# Mutating a helical minibinder against a TrmB-family protein

The starting design is a 64-residue minibinder whose two helices lie against a largely helical surface of a TrmB N-terminal domain-containing protein from Nitrosopumilus sp. b3. All structures and effects described here are model predictions, plausible but untested.

Target: MKILSPKREASEMREEILKKLKTFGLGDYESRVYFTLQVNGKTKAGMLWKEAGVPQSKIYYLLDALEMKGLVEQTQRNPREVRAKSFLRFANEYLTEKKILLREIDESIKENKYLLKGFRRRRVFS

Starting design: MNHEYVLGFLNAKEAFELTIERIEELAKEGSEEAFEEIKKLFRKAKGYYREMVTNYELLKEAAQ

Structure prediction before any mutation:
Amino acid sequence: MKILSPKREASEMREEILKKLKTFGLGDYESRVYFTLQVNGKTKAGMLWKEAGVPQSKIYYLLDALEMKGLVEQTQRNPREVRAKSFLRFANEYLTEKKILLREIDESIKENKYLLKGFRRRRVFS
Amino acid sequence: MNHEYVLGFLNAKEAFELTIERIEELAKEGSEEAFEEIKKLFRKAKGYYREMVTNYELLKEAAQ
């Protein structure tokens, strides 16, 4: 466990989370907007660019991109208000998928399928 | 939102994915040495999966 001041620790955690979100294929600005919405809940686009630290001129482009990716949804049209889709929903779907993958690997180990000398068929993991 | 649990989930996810990637690389070799290493990595992958589950459940509780 790390002992930091509450404010400094929260800021360092936010930056680390943003770095991790970039590994999902989100651009830097998209990641900032998505994370800000996860923290703040429903937010009007006109305030969101300031809080996320992204250029005002890009906020509507970024929201359109995030909506196309299924990560953000519009809660009100005028003025435009948006919300991130739940991280909990993302995490649950990811865990469900990977539980299946782990079962497949377990079965392959128990059946010695990774010993491929003489085999011409292999199971490919995805 | 509890940033600690989100970060814990994402850190475990990254470690999990690296471990799975290594298993997939070794699966192409088919040697006994690769198979023994796959079994070790599988134990690690299960551990990271459980870390993700733990952080997910804590985040669910924090969201109530």

The binder's first helix runs from target M13 and I17, past K20, F24 and Y94, to Y114. Its second helix returns along the target helix bearing I109, L102, L95 and L88. The contacts are mostly hydrophobic, although binder N11 and E14 make polar bonds to target K20.

## 1. Positions 13 and 35

The predicted effect of K to M at position 13 and F to H at position 35 is that binding gets stronger. Binder M13 keeps the lysine's contacts with target F24 and Y94 and adds F90 and V124, a greasy setting that plausibly suits an uncharged chain. Binder H35 gives up target L115 but hydrogen-bonds to N112 and Y114, which phenylalanine's ring cannot do. Either mutation may be responsible, and both enter the running best.

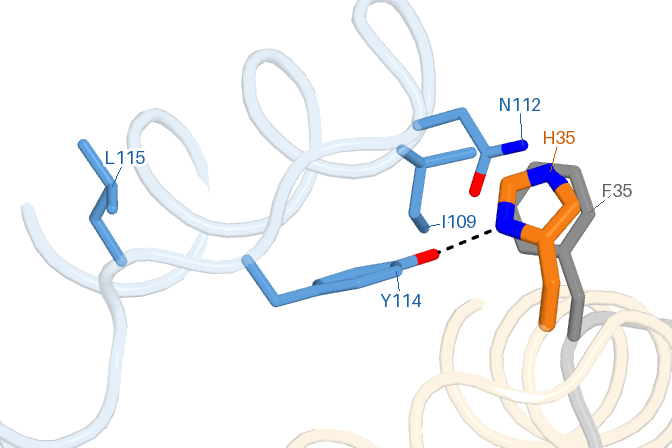
F to H at position 35 is shown with the old side chain gray, the new one orange, and target I109, N112, Y114 and L115 blue. Here and below, any dashes link polar atoms that lie close in one sampled model; the discussion ignores those that don't recur across predictions.

## 2. Positions 16 and 27

With F to H at position 16 and A to G at position 27, predicted affinity is preserved. Histidine lies against target K98 and L102 as phenylalanine does, so a smaller ring appears adequate. Glycine nearly loses touch with target Y114. Neither mutation is kept.

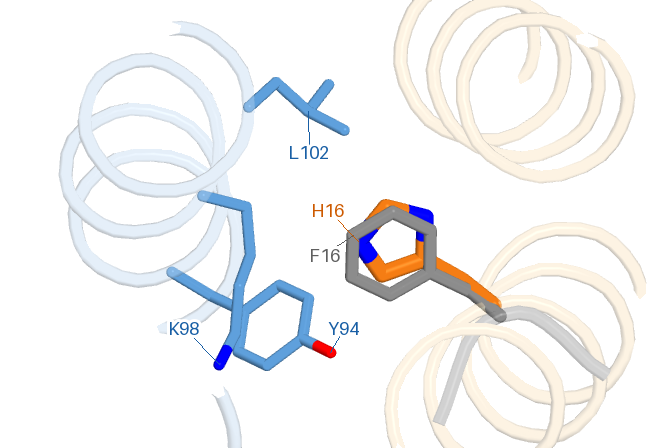
F to H at position 16 is shown with target Y94, K98 and L102.

## 3. Positions 10 and 53

Placing L to I at position 10 and V to W at position 53 in the running best shifts predicted binding unfavorably. Isoleucine retains target K20 and F87 but loses I17, perhaps because it branches closer to the backbone. Tryptophan, despite its bulk, meets only target L95, as valine does. Both are discarded.

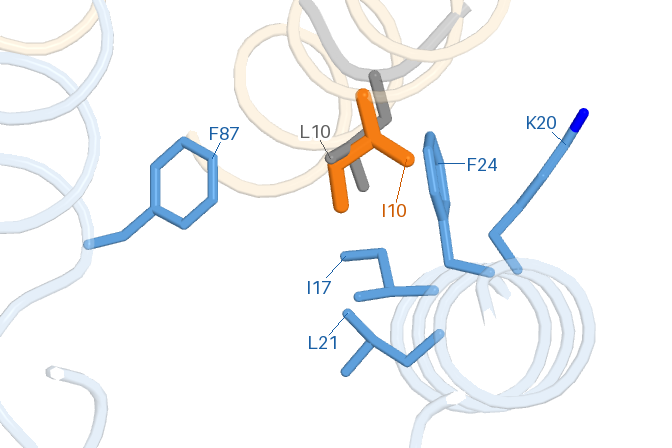
L to I at position 10 is shown with target I17, K20, F24 and F87.

## 4. Positions 10 and 56

L to Q at position 10 with Y to R at position 56 is expected to weaken binding. Glutamine also loses target I17, and brings a polar amide near F87. Arginine hydrogen-bonds to target N92 but gives up the tyrosine's contact with L88. Lost hydrophobic packing at either site could explain the result, and the running best stands.

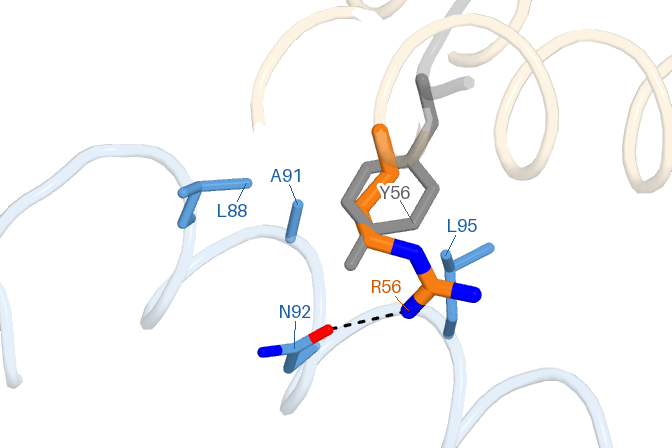
Y to R at position 56 is shown with target L88, A91, N92 and L95.

## 5. Positions 10, 21 and 27

Where L to E at position 10, E to Q at position 21 and A to M at position 27 are made, modelled affinity slips. The binder shifts, and the glutamate only grazes target T23, F24 and F87, suggesting that a charge sits poorly in leucine's place. Position 21 has no stable contact either way, and methionine meets target Y114 as alanine does. None is retained.

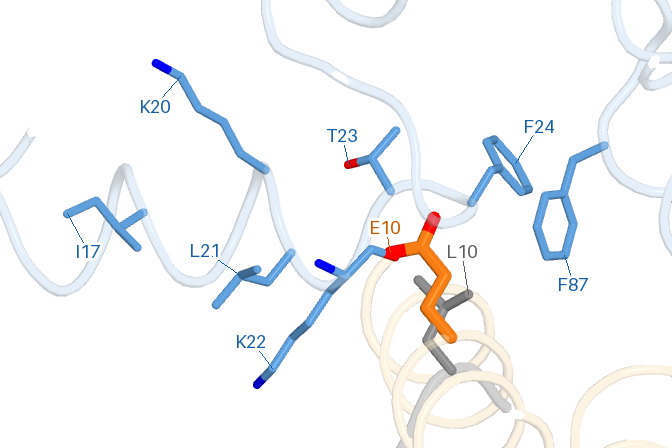
L to E at position 10 is shown with target I17, K20, T23, F24 and F87.

## 6. Positions 9 and 59

F to W at position 9 and L to M at position 59 together shift predicted binding favorably. The larger ring trades target L95 for F90 while keeping F87, A91 and Y94, and methionine preserves the contacts with target F87 and L88. Binder M1 and H3 also gain contact with target F35, so the benefit may partly arise at a distance. This design becomes the running best.

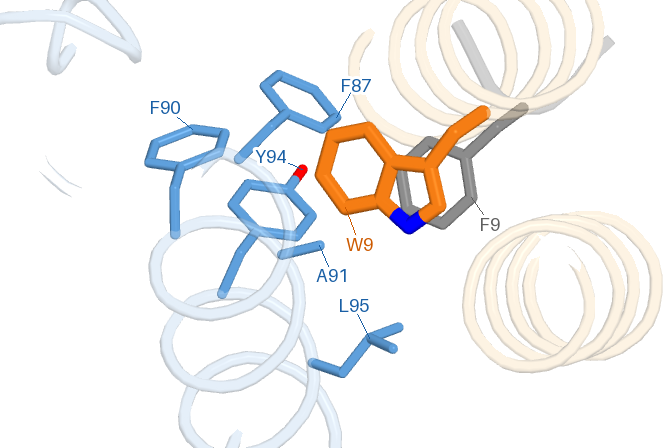
F to W at position 9 is shown with target F87, F90, A91, Y94 and L95.

## 7. Positions 7 and 11

The expected effect of L to V at position 7 and N to H at position 11 is much weaker binding. The shorter valine exchanges target E16 for M13, histidine loses the hydrogen bond to target K20, and binder H3 leaves target I17. Looser packing at this end of the helix may contribute, and the pair is dropped.

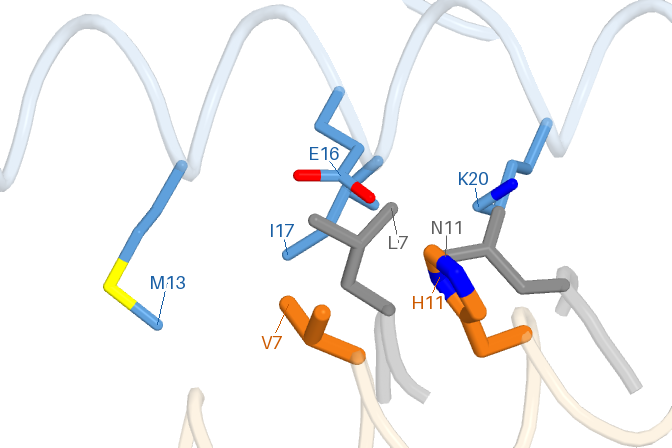
L to V at position 7 and N to H at position 11 are shown with target M13, E16, I17 and K20.

## 8. Positions 6, 13 and 17

With V to I at position 6, M to F at position 13 and E to D at position 17, computed affinity falls. Isoleucine loses target I17, while phenylalanine keeps the methionine's partners. The shorter aspartate exchanges a hydrogen bond to target Y94 for a salt bridge with R121. The contacts single out no cause, and the running best is unchanged.

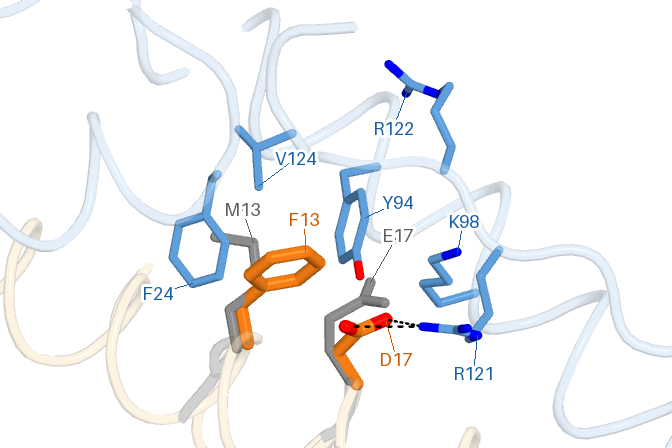
M to F at position 13 and E to D at position 17 are shown with target F24, Y94, R121 and V124.

## 9. Positions 13, 14 and 16

Introducing M to E at position 13, E to A at position 14 and F to K at position 16 shifts predicted binding very unfavorably. Glutamate hydrogen-bonds to target Y94 but abandons F24 and V124. Alanine forfeits the salt bridge with target K20, and lysine leaves K98 and L102 for the backbone of T23. The new polar bonds apparently cannot repay these losses, and all three are discarded.

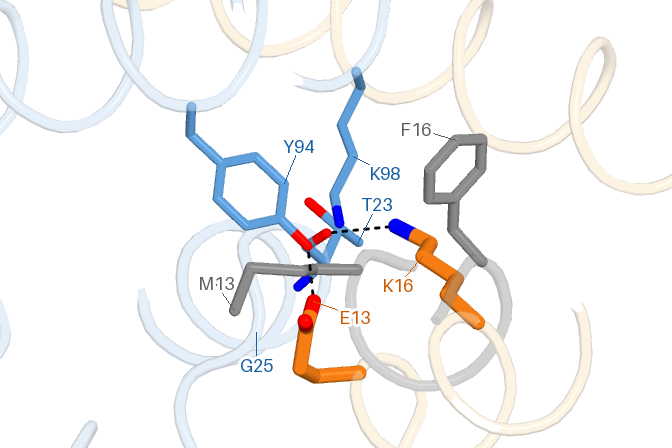
M to E at position 13 and F to K at position 16 are shown near target T23, Y94 and K98, with the old binder overlaid on the new pose.

## 10. Positions 3, 9 and 27

H to L at position 3, W to F at position 9 and A to S at position 27 are predicted to strengthen binding. Leucine adds target A10 to M13, I17 and F35, a nonpolar patch that plausibly prefers it to histidine. The restored phenylalanine regains target L95 but releases F87 and F90, and serine stays against Y114. Binder M1 gains target V39 and F87, while binder M59 loosens its hold. All three mutations enter the running best, with their individual shares unresolved.

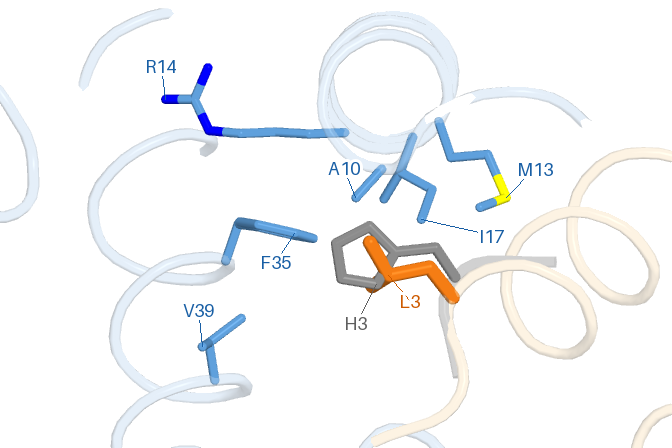
H to L at position 3 is shown with target A10, M13, I17 and F35.

## 11. Positions 10 and 11

Where L to E at position 10 and N to D at position 11 are made, predicted affinity drops steeply. Aspartate turns the hydrogen bond with target K20 into a salt bridge, but glutamate trades F24 for F87 and places a charge beside I17. Binder M1 also loses target F35, Q38 and V39. The cost of burying that charge may outweigh the new ion pair, and neither mutation is kept.

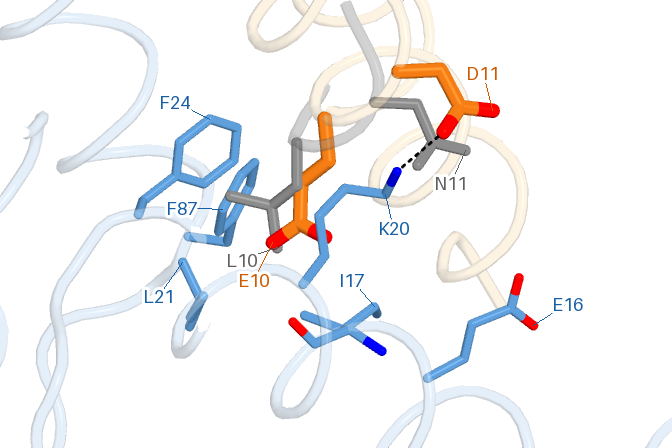
L to E at position 10 and N to D at position 11 are shown with target I17, K20, F24 and F87.

## 12. Positions 11 and 27

N to Q at position 11 and S to Y at position 27 leave modelled binding about where it was. Glutamine loses the hydrogen bond to target K20, while tyrosine keeps Y114, reaches L116 and hydrogen-bonds to S108. These changes may cancel, or both may matter little. The running best stands.

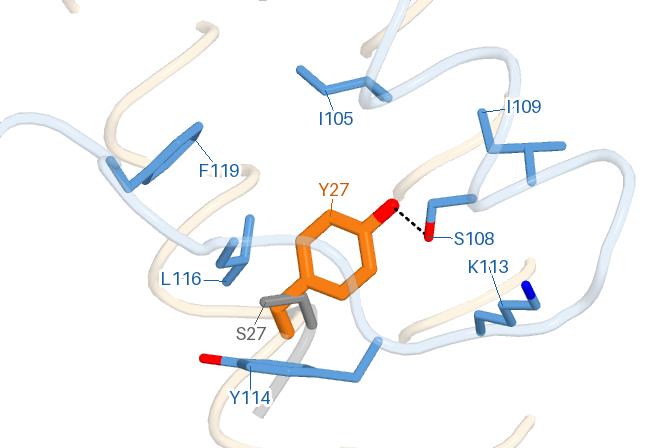
S to Y at position 27 is shown with target S108, Y114 and L116.

## 13. Positions 17 and 38

With E to F at position 17 and I to L at position 38, binding is expected to be neither stronger nor weaker. Phenylalanine removes the hydrogen bond to target Y94 and a salt bridge with R120, and leucine keeps I109 but loses Y114. These contacts seem dispensable, perhaps because water can satisfy the freed polar groups. Neither mutation is adopted.

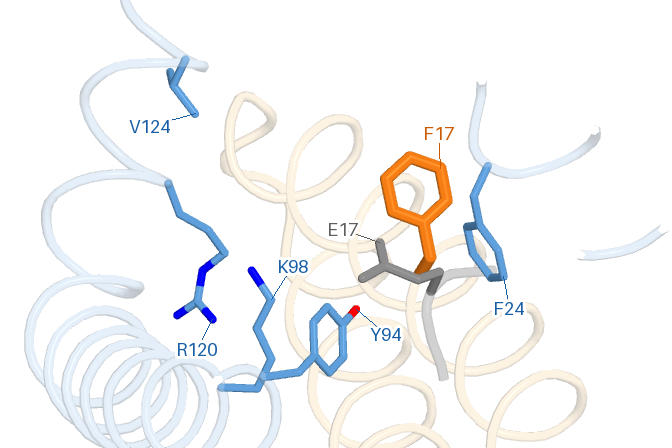
E to F at position 17 is shown with target Y94 and R120.

## 14. Positions 24 and 42

Where E to D at position 24 and F to Y at position 42 are made, computed affinity holds steady. Aspartate engages target G118 and R120 and hydrogen-bonds to the F119 backbone, a loop that glutamate only brushes. Tyrosine retains target L102, I105, D106 and I109, so its hydroxyl appears tolerated. The running best is unchanged.

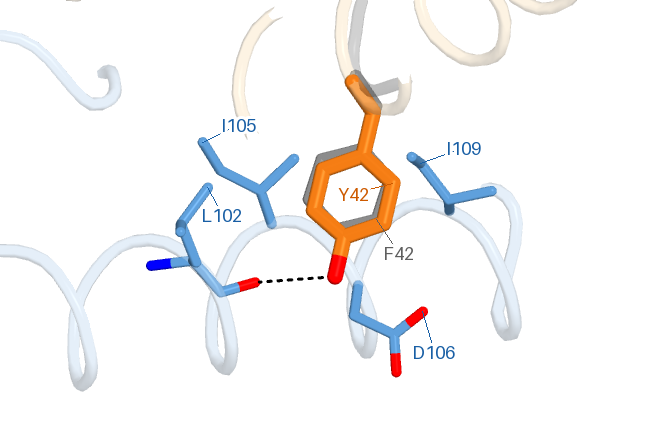
F to Y at position 42 is shown with target L102, I105, D106 and I109.

## 15. Positions 13, 16 and 20

Combining M to Y at position 13, F to W at position 16 and I to M at position 20 shifts predicted binding unfavorably. Tyrosine loses target F90 and V124, perhaps fitting less readily than flexible methionine. Tryptophan adds a hydrogen bond to target Y94, while binder M20 loses target R120 and binder F9 leaves Y94. None is retained.

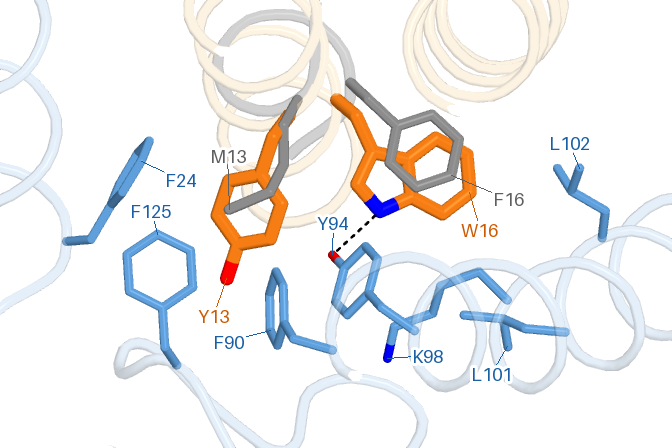
M to Y at position 13 and F to W at position 16 are shown with target F24, F90, Y94, K98 and L102.

## 16. Positions 21, 39 and 63

E to Q at position 21, K to R at position 39 and A to G at position 63 are predicted to leave binding much the same. Positions 21 and 63 have little or no target contact. Arginine gains a hydrogen bond to target Y114 as binder H35 loses one to N112, possibly an even exchange. The mutations are not kept.

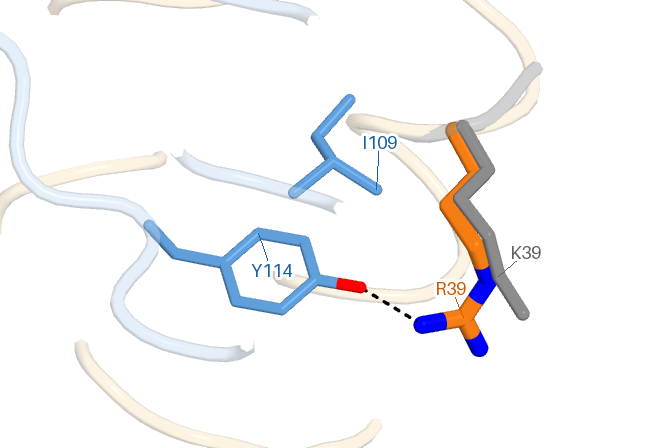
K to R at position 39 is shown with target I109 and Y114.

## 17. Positions 9 and 16

With F to Y at position 9 and F to G at position 16, predicted affinity plunges. The binder has no reliable placement, so new contacts cannot be read. Glycine removes the ring that meets target K98 and L102 and may destabilize the helix, while tyrosine could force a hydroxyl toward target A91 and L95. Both are discarded.

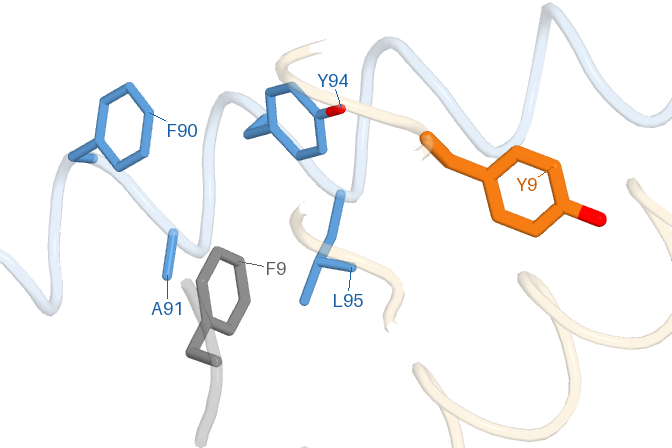
F to Y at position 9 is shown near target A91, Y94 and L95, with the variant overlaid on the earlier pose.

## 18. Positions 7, 13 and 59

Placing L to W at position 7, M to V at position 13 and M to W at position 59 in the running best sharply weakens predicted binding. The tryptophans add contacts, with target M13 from position 7 and with F87 and L88 from position 59. Valine, however, seems too short to reach target F90 and V124, and binder M1 loses target F35, Q38 and V39. None is carried forward.

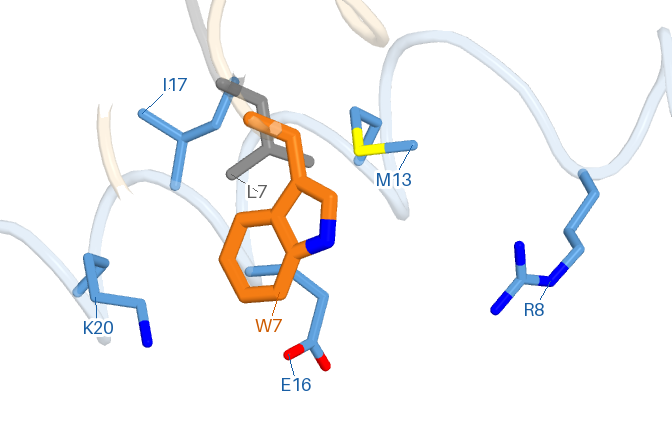
L to W at position 7 is shown with target M13, E16, I17 and K20.

## The final design and what the target favors

Design 10 is the overall best, with a confidently modelled interface and far stronger predicted binding than the start. It differs from the start by L3, M13, S27, H35 and M59.

Final design: MNLEYVLGFLNAMEAFELTIERIEELSKEGSEEAHEEIKKLFRKAKGYYREMVTNYELMKEAAQ

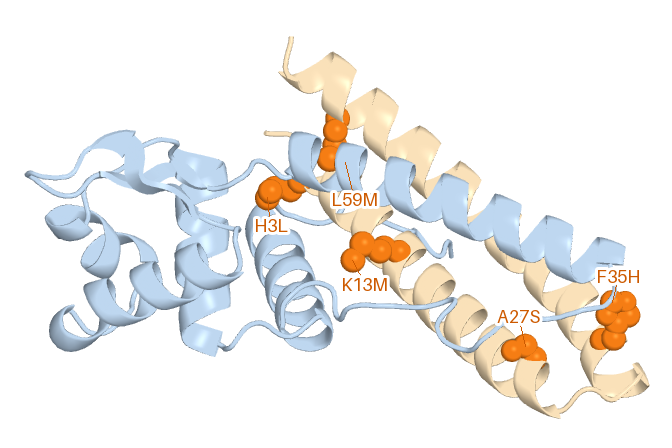
The final complex shows the target in pale blue, the binder in pale orange, and side chains that differ from the start as orange spheres.

The predictions favor a continuous hydrophobic face, although mutations tested in groups leave each position's share uncertain. On the first helix, that means leucine at binder positions 3, 7 and 10 around target I17, phenylalanine or tryptophan at 9 beside target A91 and Y94, and methionine at 13 among target F24, F90, Y94 and V124. Position 16 suits a modest ring, phenylalanine or histidine, against target K98 and L102.

On the second helix, binder F42, Y49 and Y56 cover the target from I109 to L88, and tyrosine is tolerated at 42. The favored design flanks this core with polar bonds, from binder N11 and E14 to target K20 and from binder H35 to target N112 and Y114. Positions 21, 24, 27, 39 and 63 appear more permissive.

The predictions argue against replacing binder L7, L10 or M13, especially with an acid at 10 or 13, and against lysine, glycine or tryptophan at 16. They also disfavor giving up hydrophobic packing for an added hydrogen bond or salt bridge.